The target is a DUF4287 domain-containing protein: MPTRADPRRARPTDGKDATDMTAPVKGPASYFPSIEKKYGRPVAEWKDMIRASPLTKHMELVSWLKSEHGLGHGHANALVAHTLAEQ

The starting binder is a nanobody (VHH): EVQLLESGGGLVQPGGSLRLSCAASGFTFSTNAMSWVRQAPGKGPEWVSGITSSGKFTYYADSVKGRFTISRDNSKNTLYLQMNSLRAEDTAVYYCAKVDFRYGGGPFDYRGQGTLVTVSS

Co-folded model of the target and the binder:
Amino acid sequence: MPTRADPRRARPTDGKDATDMTAPVKGPASYFPSIEKKYGRPVAEWKDMIRASPLTKHMELVSWLKSEHGLGHGHANALVAHTLAEQ
Amino acid sequence: EVQLLESGGGLVQPGGSLRLSCAASGFTFSTNAMSWVRQAPGKGPEWVSGITSSGKFTYYADSVKGRFTISRDNSKNTLYLQMNSLRAEDTAVYYCAKVDFRYGGGPFDYRGQGTLVTVSS
């Protein structure tokens, strides 16, 4: 059983508290299992829909996914980041 | 190399209909989302419609919704745009496009010469 002088120092979140969002979970792919589970649609289909849309800028696509398909911000952001990076 | 050949344009009266086709080759058509973009004289390109690779989802600009229908036949590598209730403001060169995230490119990024639709009384 580990004894810690400062529990905040012992948690991985202390690295996250450096606030530059160097979170241990990197890249949009880390969200993909939860995206497929929550919305019932494969990520490949989400990317296909993004490519078929009129929009090309990151924040426009994020807003569109949120407004038209009810995605949470983090999920929409992950899908868009992944799709735009796959060129 | 990717090749896209648009056809079916012409002169039509307001209220009329046209069906555009786009023959695709040089890439795997059935796994690529596709779109139609048009460019009216003296204007920048305007996205018209998009369709997912399977055809399951279709999207339309507000200006054409309810009048135009995008479709595809993956067995023939062909994209279609059925245009009904045509209006003078639909006059443009129509291009089919393989989805491309390069923005700032002109209509010349659409891989074909386009097909001219003129709606005039």
């Amino acid at each position: 059983m580990p004894t810690r002088a400062d529990p905040r120092r012992a948690r991985p979140t202390d690295g996250k508290d450096a606030t530059d969002m160097t979170a241990p979970v990197k890249g949009p792919a880390s969200y993909f299992p939860s995206i497929e589970k929550k919305y019932g649609r494969p990520v490949a289909e989400w990317k296909d829909m993004i490519r078929a849309s009129p929009l090309t800028k990151h924040m426009e696509l994020v807003s569109w996914l949120k407004s038209e398909h009810g995605l949470g911000h983090g999920h929409a952001n992950a899908l868009v980041a992944h799709t735009l990076a796959e060129q | 190399e990717v090749q896209l050949l648009e056809s079916g344009g012409g002169l039509v009266q307001p209220g009329g209909s046209l069906r555009l086709s786009c023959a695709a080759s040089g890439f795997t058509f059935s796994t690529n989302a596709m779109s139609w973009v048009r460019q009216a004289p003296g204007k920048g390109p305007e996205w018209v419609s998009g369709i997912t690779s399977s055809g399951k989802f279709t999207y339309y600009a507000d200006s054409v919704k309810g009048r135009f229908t995008i479709s595809r036949d993956n067995s023939k590598n062909t994209l279609y745009l059925q245009m009904n209730s045509l209006r003078a403001e639909d006059t443009a060169v129509y291009y089919c496009a393989k989805v491309d995230f390069r923005y700032g490119g002109g209509p010349f990024d659409y891989r074909g010469q386009g097909t001219l639709v003129t709606v005039s009384s």

The site comprises the target's helical stretch from E45 to A52, the loop from S53 to T56, and nearby residues including R41, H58, W64 and T83 to Q87. The binder's CDR2 meets the acidic end of this surface, at target E45 and D48, while CDR3 reaches target R51 and L84. Residues are numbered sequentially along each chain, not by an antibody scheme.

All structures and binding effects are computational predictions, not measurements. Each step applies one or two swaps to the template, the best binder so far, and is compared with it.

## Step 1: S54→T + D100→S

Judged against the starting template, S54→T + D100→S confers improved predicted binding, and both swaps are carried forward. In CDR2, T54 grazes target D48 just as serine did. In CDR3, D100 had no steady partner, whereas S100 brushes target Q87. Such light contacts do not explain the gain.

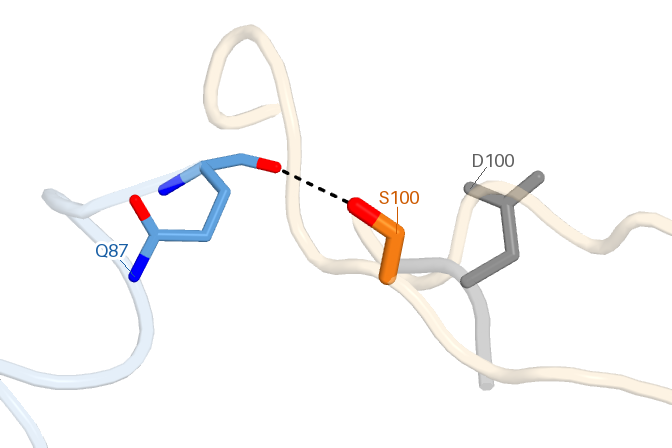
D100→S near target Q87, with the old side chain gray, the new one orange and the target blue. Only one of the repeated predictions is pictured each time, with dashes for its possible hydrogen bonds; the discussion ignores those that don't recur across predictions.

## Step 2: F57→L

For the binder carrying F57→L, predicted association is disfavored relative to the template. The CDR2 phenylalanine lies against target E45 and M49, but leucine reaches only M49. Binder K56 also loses its salt bridge to target E45, suggesting that the ring helps position its neighbor.

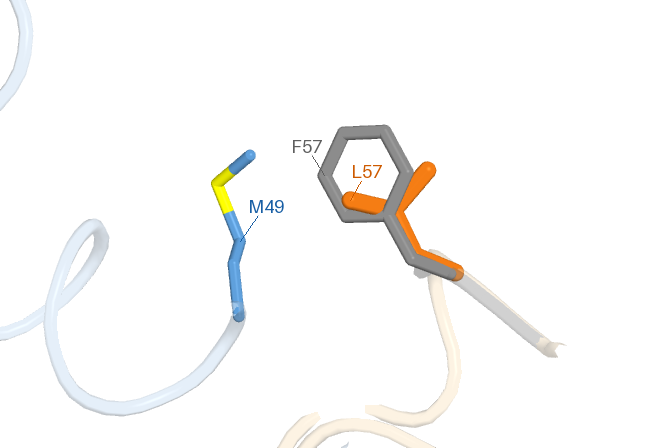
F57→L beside target M49, with the old binder laid onto the new pose.

## Step 3: I51→A + Y59→I

Predicted binding with I51→A + Y59→I worsens. Binder position 51 only skims target A52 with either side chain. Further along CDR2, I59 keeps tyrosine's contact with target W64 but loses A52, and framework W47 parts from target S53. Reduced packing is a plausible cause, though neither swap is isolated.

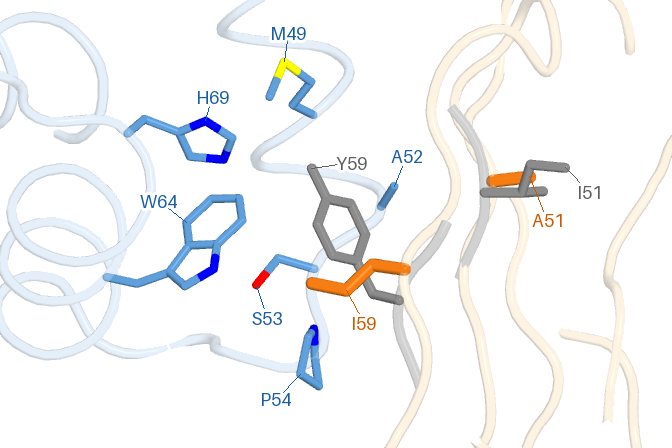
I51→A + Y59→I with target A52, S53, P54 and W64.

## Step 4: Y59→H + F101→Y

For the Y59→H + F101→Y variant, the interface is predicted to bind worse. The smaller H59 retains target A52 but loses W64. In CDR3, Y101 stays against target T83 and L84 while giving up R51 and T56, so either swap could be responsible.

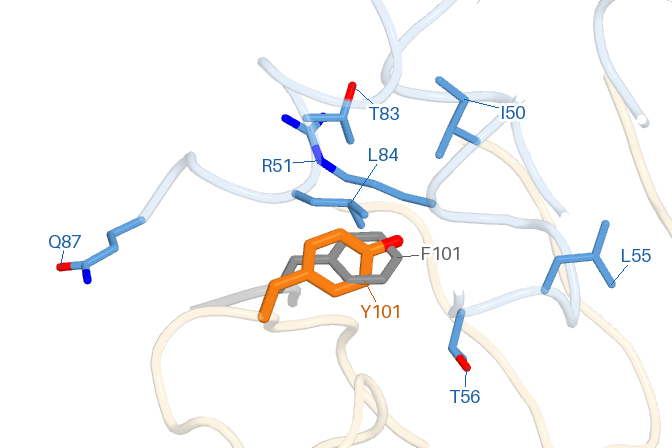
F101→Y among target R51, T56, T83 and L84.

## Step 5: F101→I

In the presence of F101→I, modelled binding appears unaffected, and the template keeps F101. Isoleucine preserves the contacts with target R51 and L84 but not T56 or T83, and binder P107 also leaves target T56. An aromatic ring therefore seems dispensable here.

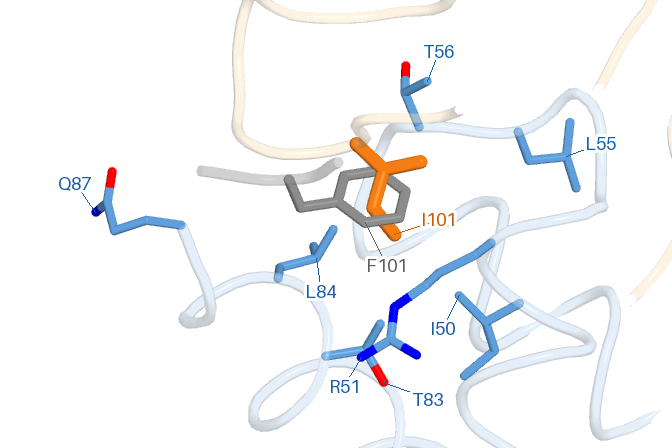
F101→I among target R51, T56, T83 and L84.

## Step 6: S53→D + K56→R

The modelled interface after S53→D + K56→R is plausibly much less stable. In the template's CDR2, S53 hydrogen-bonds to target D48 and K56 forms a salt bridge with target E45. The variant cannot be placed reliably, so its contacts are unknown. Repulsion between the new aspartate and target D48 is a reasonable inference.

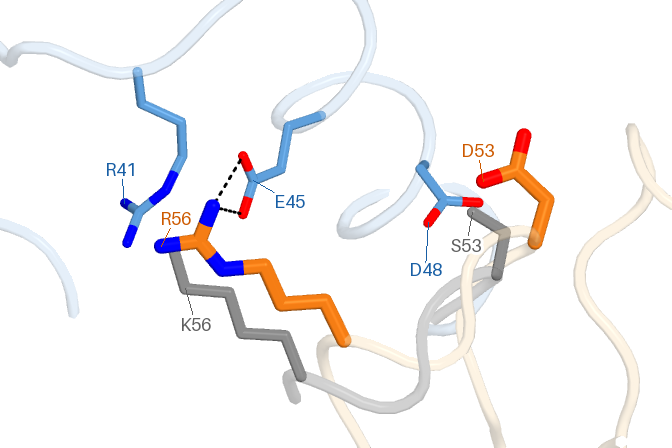
S53→D + K56→R with target R41, E45 and D48.

## Step 7: N32→Y + F57→E

Judged against the template, N32→Y + F57→E confers diminished predicted binding. Position 32, in CDR1, makes no lasting contact before or after. Binder E57 keeps target M49 and gains a salt bridge to R41, but loses the ring's contact with E45. The new charge pair may not repay the cost of putting one acid near another.

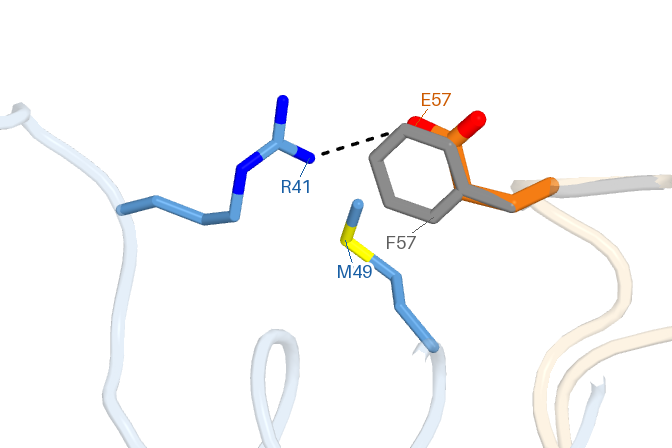
F57→E with target R41 and M49, the old binder laid onto the new pose.

## Step 8: R102→S + G104→D

For the binder carrying R102→S + G104→D, computed association is strongly disfavored. In CDR3, R102 rests against target Q87 and G104 grazes target L84, and neither replacement holds a contact. The penalty is large for such modest losses, so altered loop shape or charge may contribute.

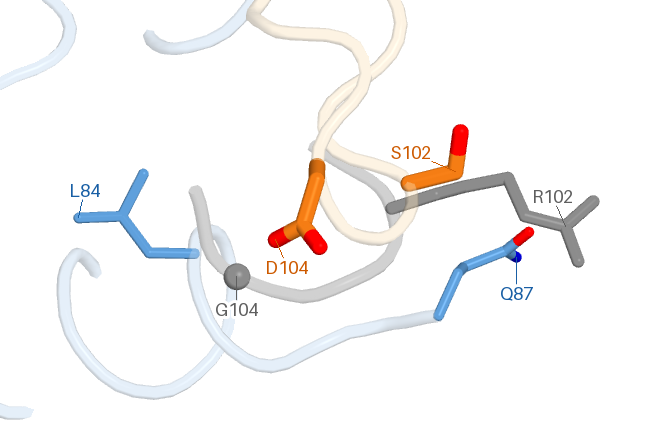
R102→S + G104→D near target L84 and Q87.

## Step 9: P107→L

Predicted binding with P107→L worsens. The CDR3 proline sits against target T56, whereas leucine finds no steady partner and the binder shifts on the target. Proline's constrained backbone may help hold the loop in place.

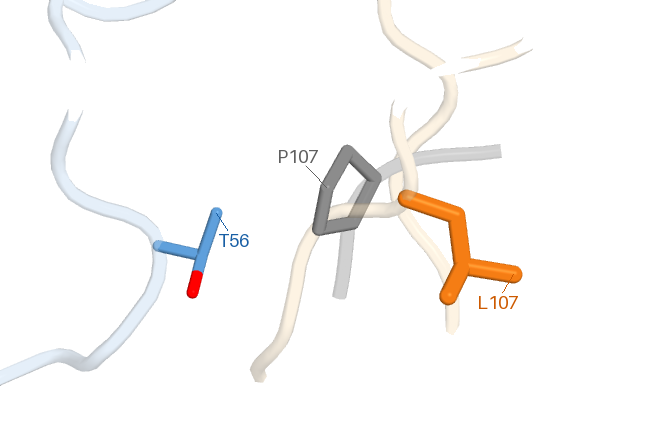
P107→L near target T56.

## Step 10: K56→W

For the K56→W variant, the interface is predicted to bind far worse. Tryptophan makes no persistent contact, removing both the salt bridge to target E45 and the like-charge approach to target R41. The attraction apparently matters more than the repulsion.

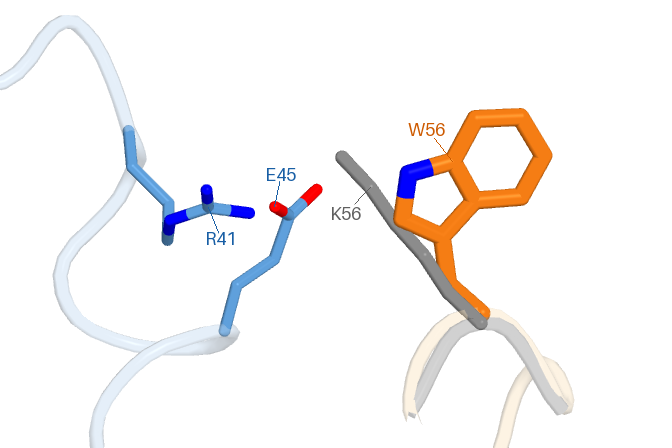
K56→W with target R41 and E45.

## Step 11: F57→Y + V99→E

In the presence of F57→Y + V99→E, modelled binding appears diminished. Binder Y57 keeps the ring's packing and adds hydrogen bonds to target R41 and E45. In CDR3, E99 turns a glancing contact with target R51 into close packing and a salt bridge. These gains do not explain the result, although stripping water from polar groups can cost more than their new bonds return.

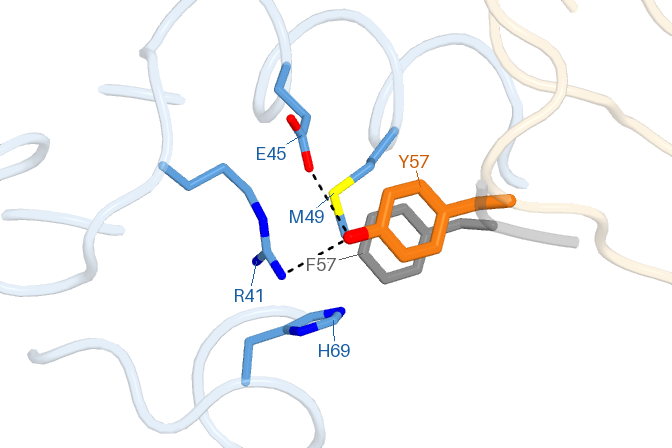
F57→Y with target R41, E45 and M49.

## Step 12: K56→R + F101→K

The modelled interface after K56→R + F101→K is plausibly more stable, and both swaps enter the template. Binder R56 keeps the salt bridge to target E45 and now also lies along that residue, still near R41. Binder K101 retains contact with target R51, T56 and L84 and donates hydrogen bonds to the backbone of target I50, R51, S53 and L55. Carbonyls exposed at the end of a helix suit an ammonium group, so the lysine probably acts as a cap.

Binder Y103 also gains a hydrogen bond to target H58, a backbone bond with L84 and contact with A81, while binder P107 leaves target T56. This step alone cannot divide the credit between the swaps.

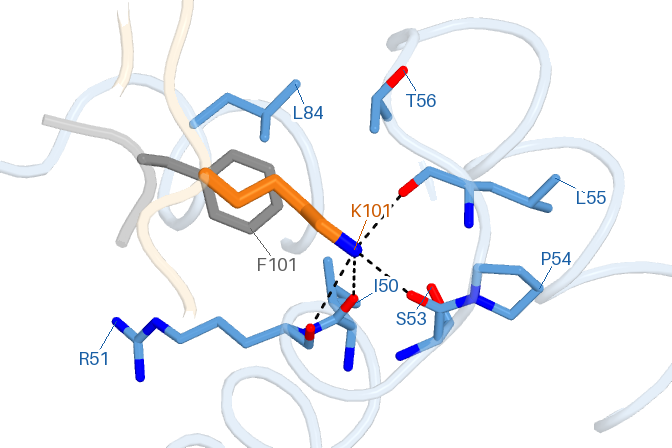
F101→K with target I50, R51, S53, L55, T56 and L84.

## Step 13: G106→D

Judged against the new template, G106→D confers improved predicted binding and is kept. Neither residue at this CDR3 position steadily touches the target. Binder P107 regains target T56 and binder Y103 loses target A81, so the benefit may arise indirectly through loop conformation.

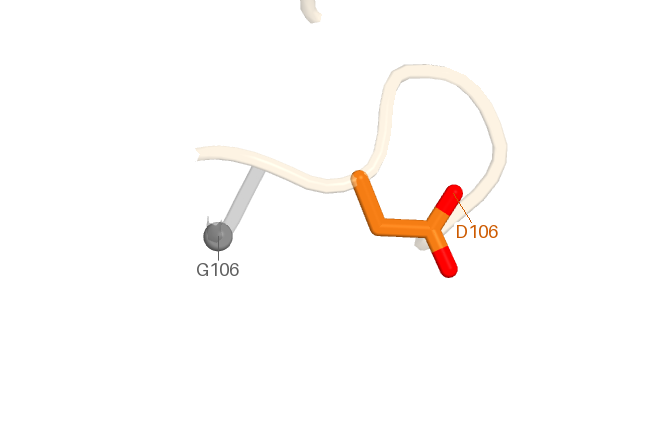
G106→D, with the old binder laid onto the new pose and no target residue close enough to draw.

## Step 14: K101→Y

For the binder carrying K101→Y, predicted association is strongly disfavored. Tyrosine still leans on target R51 and L84, but lysine's hydrogen bonds to the target backbone and S53 side chain disappear. Binder Y103 also loses its bonds to target H58 and L84. This single swap supports a central role for the lysine.

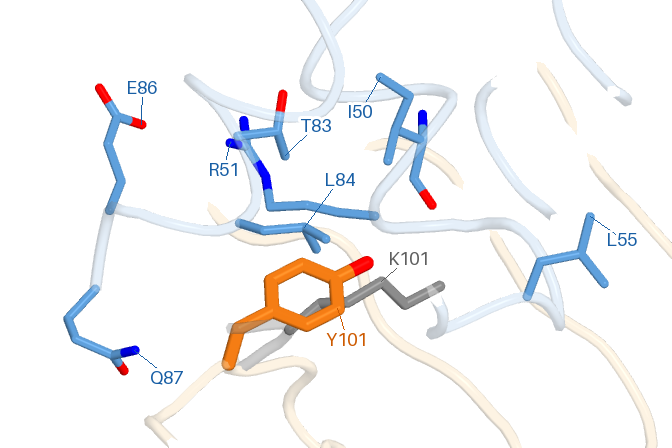
K101→Y among target I50, R51, L55 and L84.

## Step 15: K101→Q

Predicted binding with K101→Q worsens sharply. Glutamine only brushes target R51, T83, L84 and Q87, and binder Y59 and Y103 lose target S53 and A85, respectively. A neutral hydrogen-bond donor seems unable to replace the charged amine.

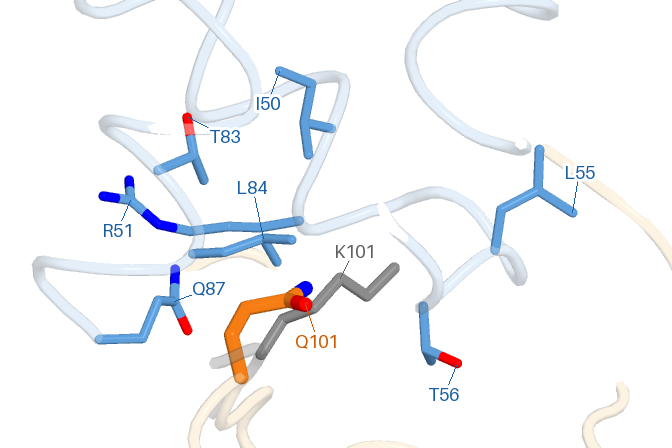
K101→Q among target R51, T83, L84 and Q87.

## Step 16: R56→D + K101→F

For the R56→D + K101→F variant, the interface is predicted to bind far worse. Binder D56 forfeits the salt bridge, and binder F57 trades target E45 for R41. The restored F101 meets target T56, T83 and L84 but cannot cap the helix, and binder Y103 loses its hydrogen bonds. Both swaps plausibly contribute.

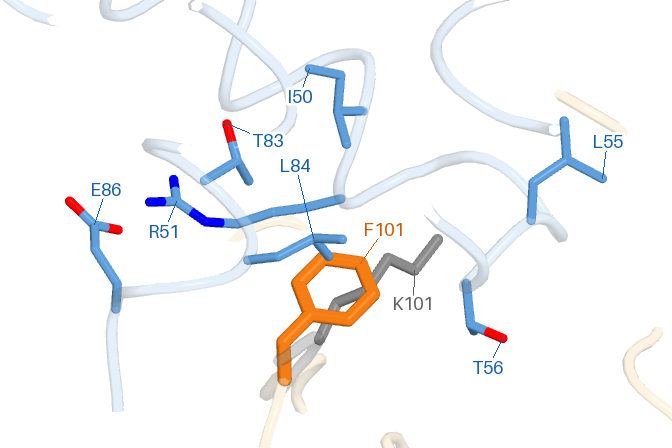
K101→F among target R51, T56, T83 and L84.

## Step 17: K101→L + Y103→M

In the presence of K101→L + Y103→M, modelled binding appears greatly diminished. Leucine fits against target I50, R51, T56 and L84 without lysine's hydrogen bonds. Methionine only grazes target L84, where tyrosine bonded to H58 and L84 and covered A85. Hydrophobic contact alone seems a poor substitute for this polar network.

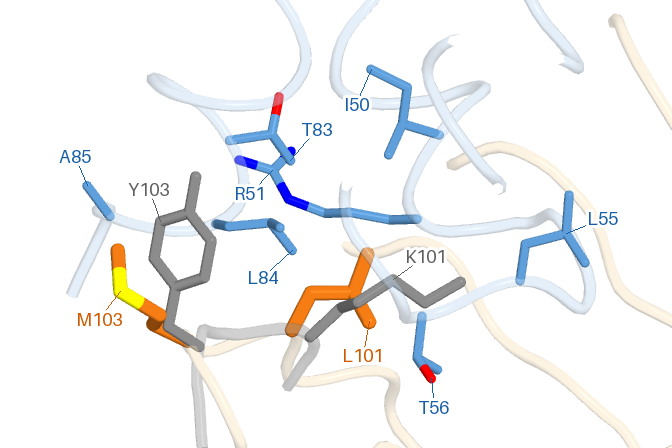
K101→L + Y103→M with target I50, R51, T56, L84 and A85.

## What the target favors

The best design carries S54→T + K56→R + D100→S + F101→K + G106→D. It is predicted to bind far better than the starting nanobody, and its interface is modelled with confidence.

Its sequence is: EVQLLESGGGLVQPGGSLRLSCAASGFTFSTNAMSWVRQAPGKGPEWVSGITSTGRFTYYADSVKGRFTISRDNSKNTLYLQMNSLRAEDTAVYYCAKVSKRYGGDPFDYRGQGTLVTVSS

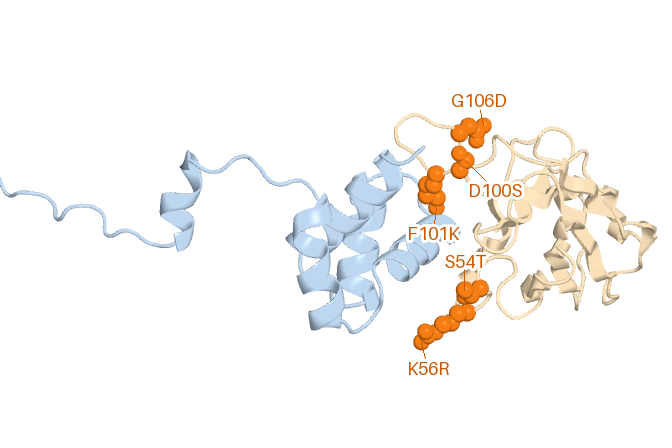
The final complex, with the target pale blue, the binder pale orange and the changed side chains as orange spheres.

In CDR3, the predictions favor lysine at 101, bonding to the backbone where the target helix ends. It is supported by binder Y103 against target H58, L84 and A85, and by binder P107 against target T56. Aspartate at binder 106 is favored despite making no steady contact.

In CDR2, they favor a positive side chain at 56 for target E45, phenylalanine at 57 over target E45 and M49, and probably a small neutral donor at 53 for target D48. Tyrosine at binder 59 spans target A52 and W64, though the evidence for binder positions 53, 59 and 103 comes only from paired swaps.

The predictions disfavor removing the positive charge at binder 56 or 101, trimming the CDR2 rings, and replacing binder R102 and G104 together. Variants adding salt bridges from binder 57 or 99 also fare worse, so extra polar contacts are not in themselves a sign of stronger predicted binding.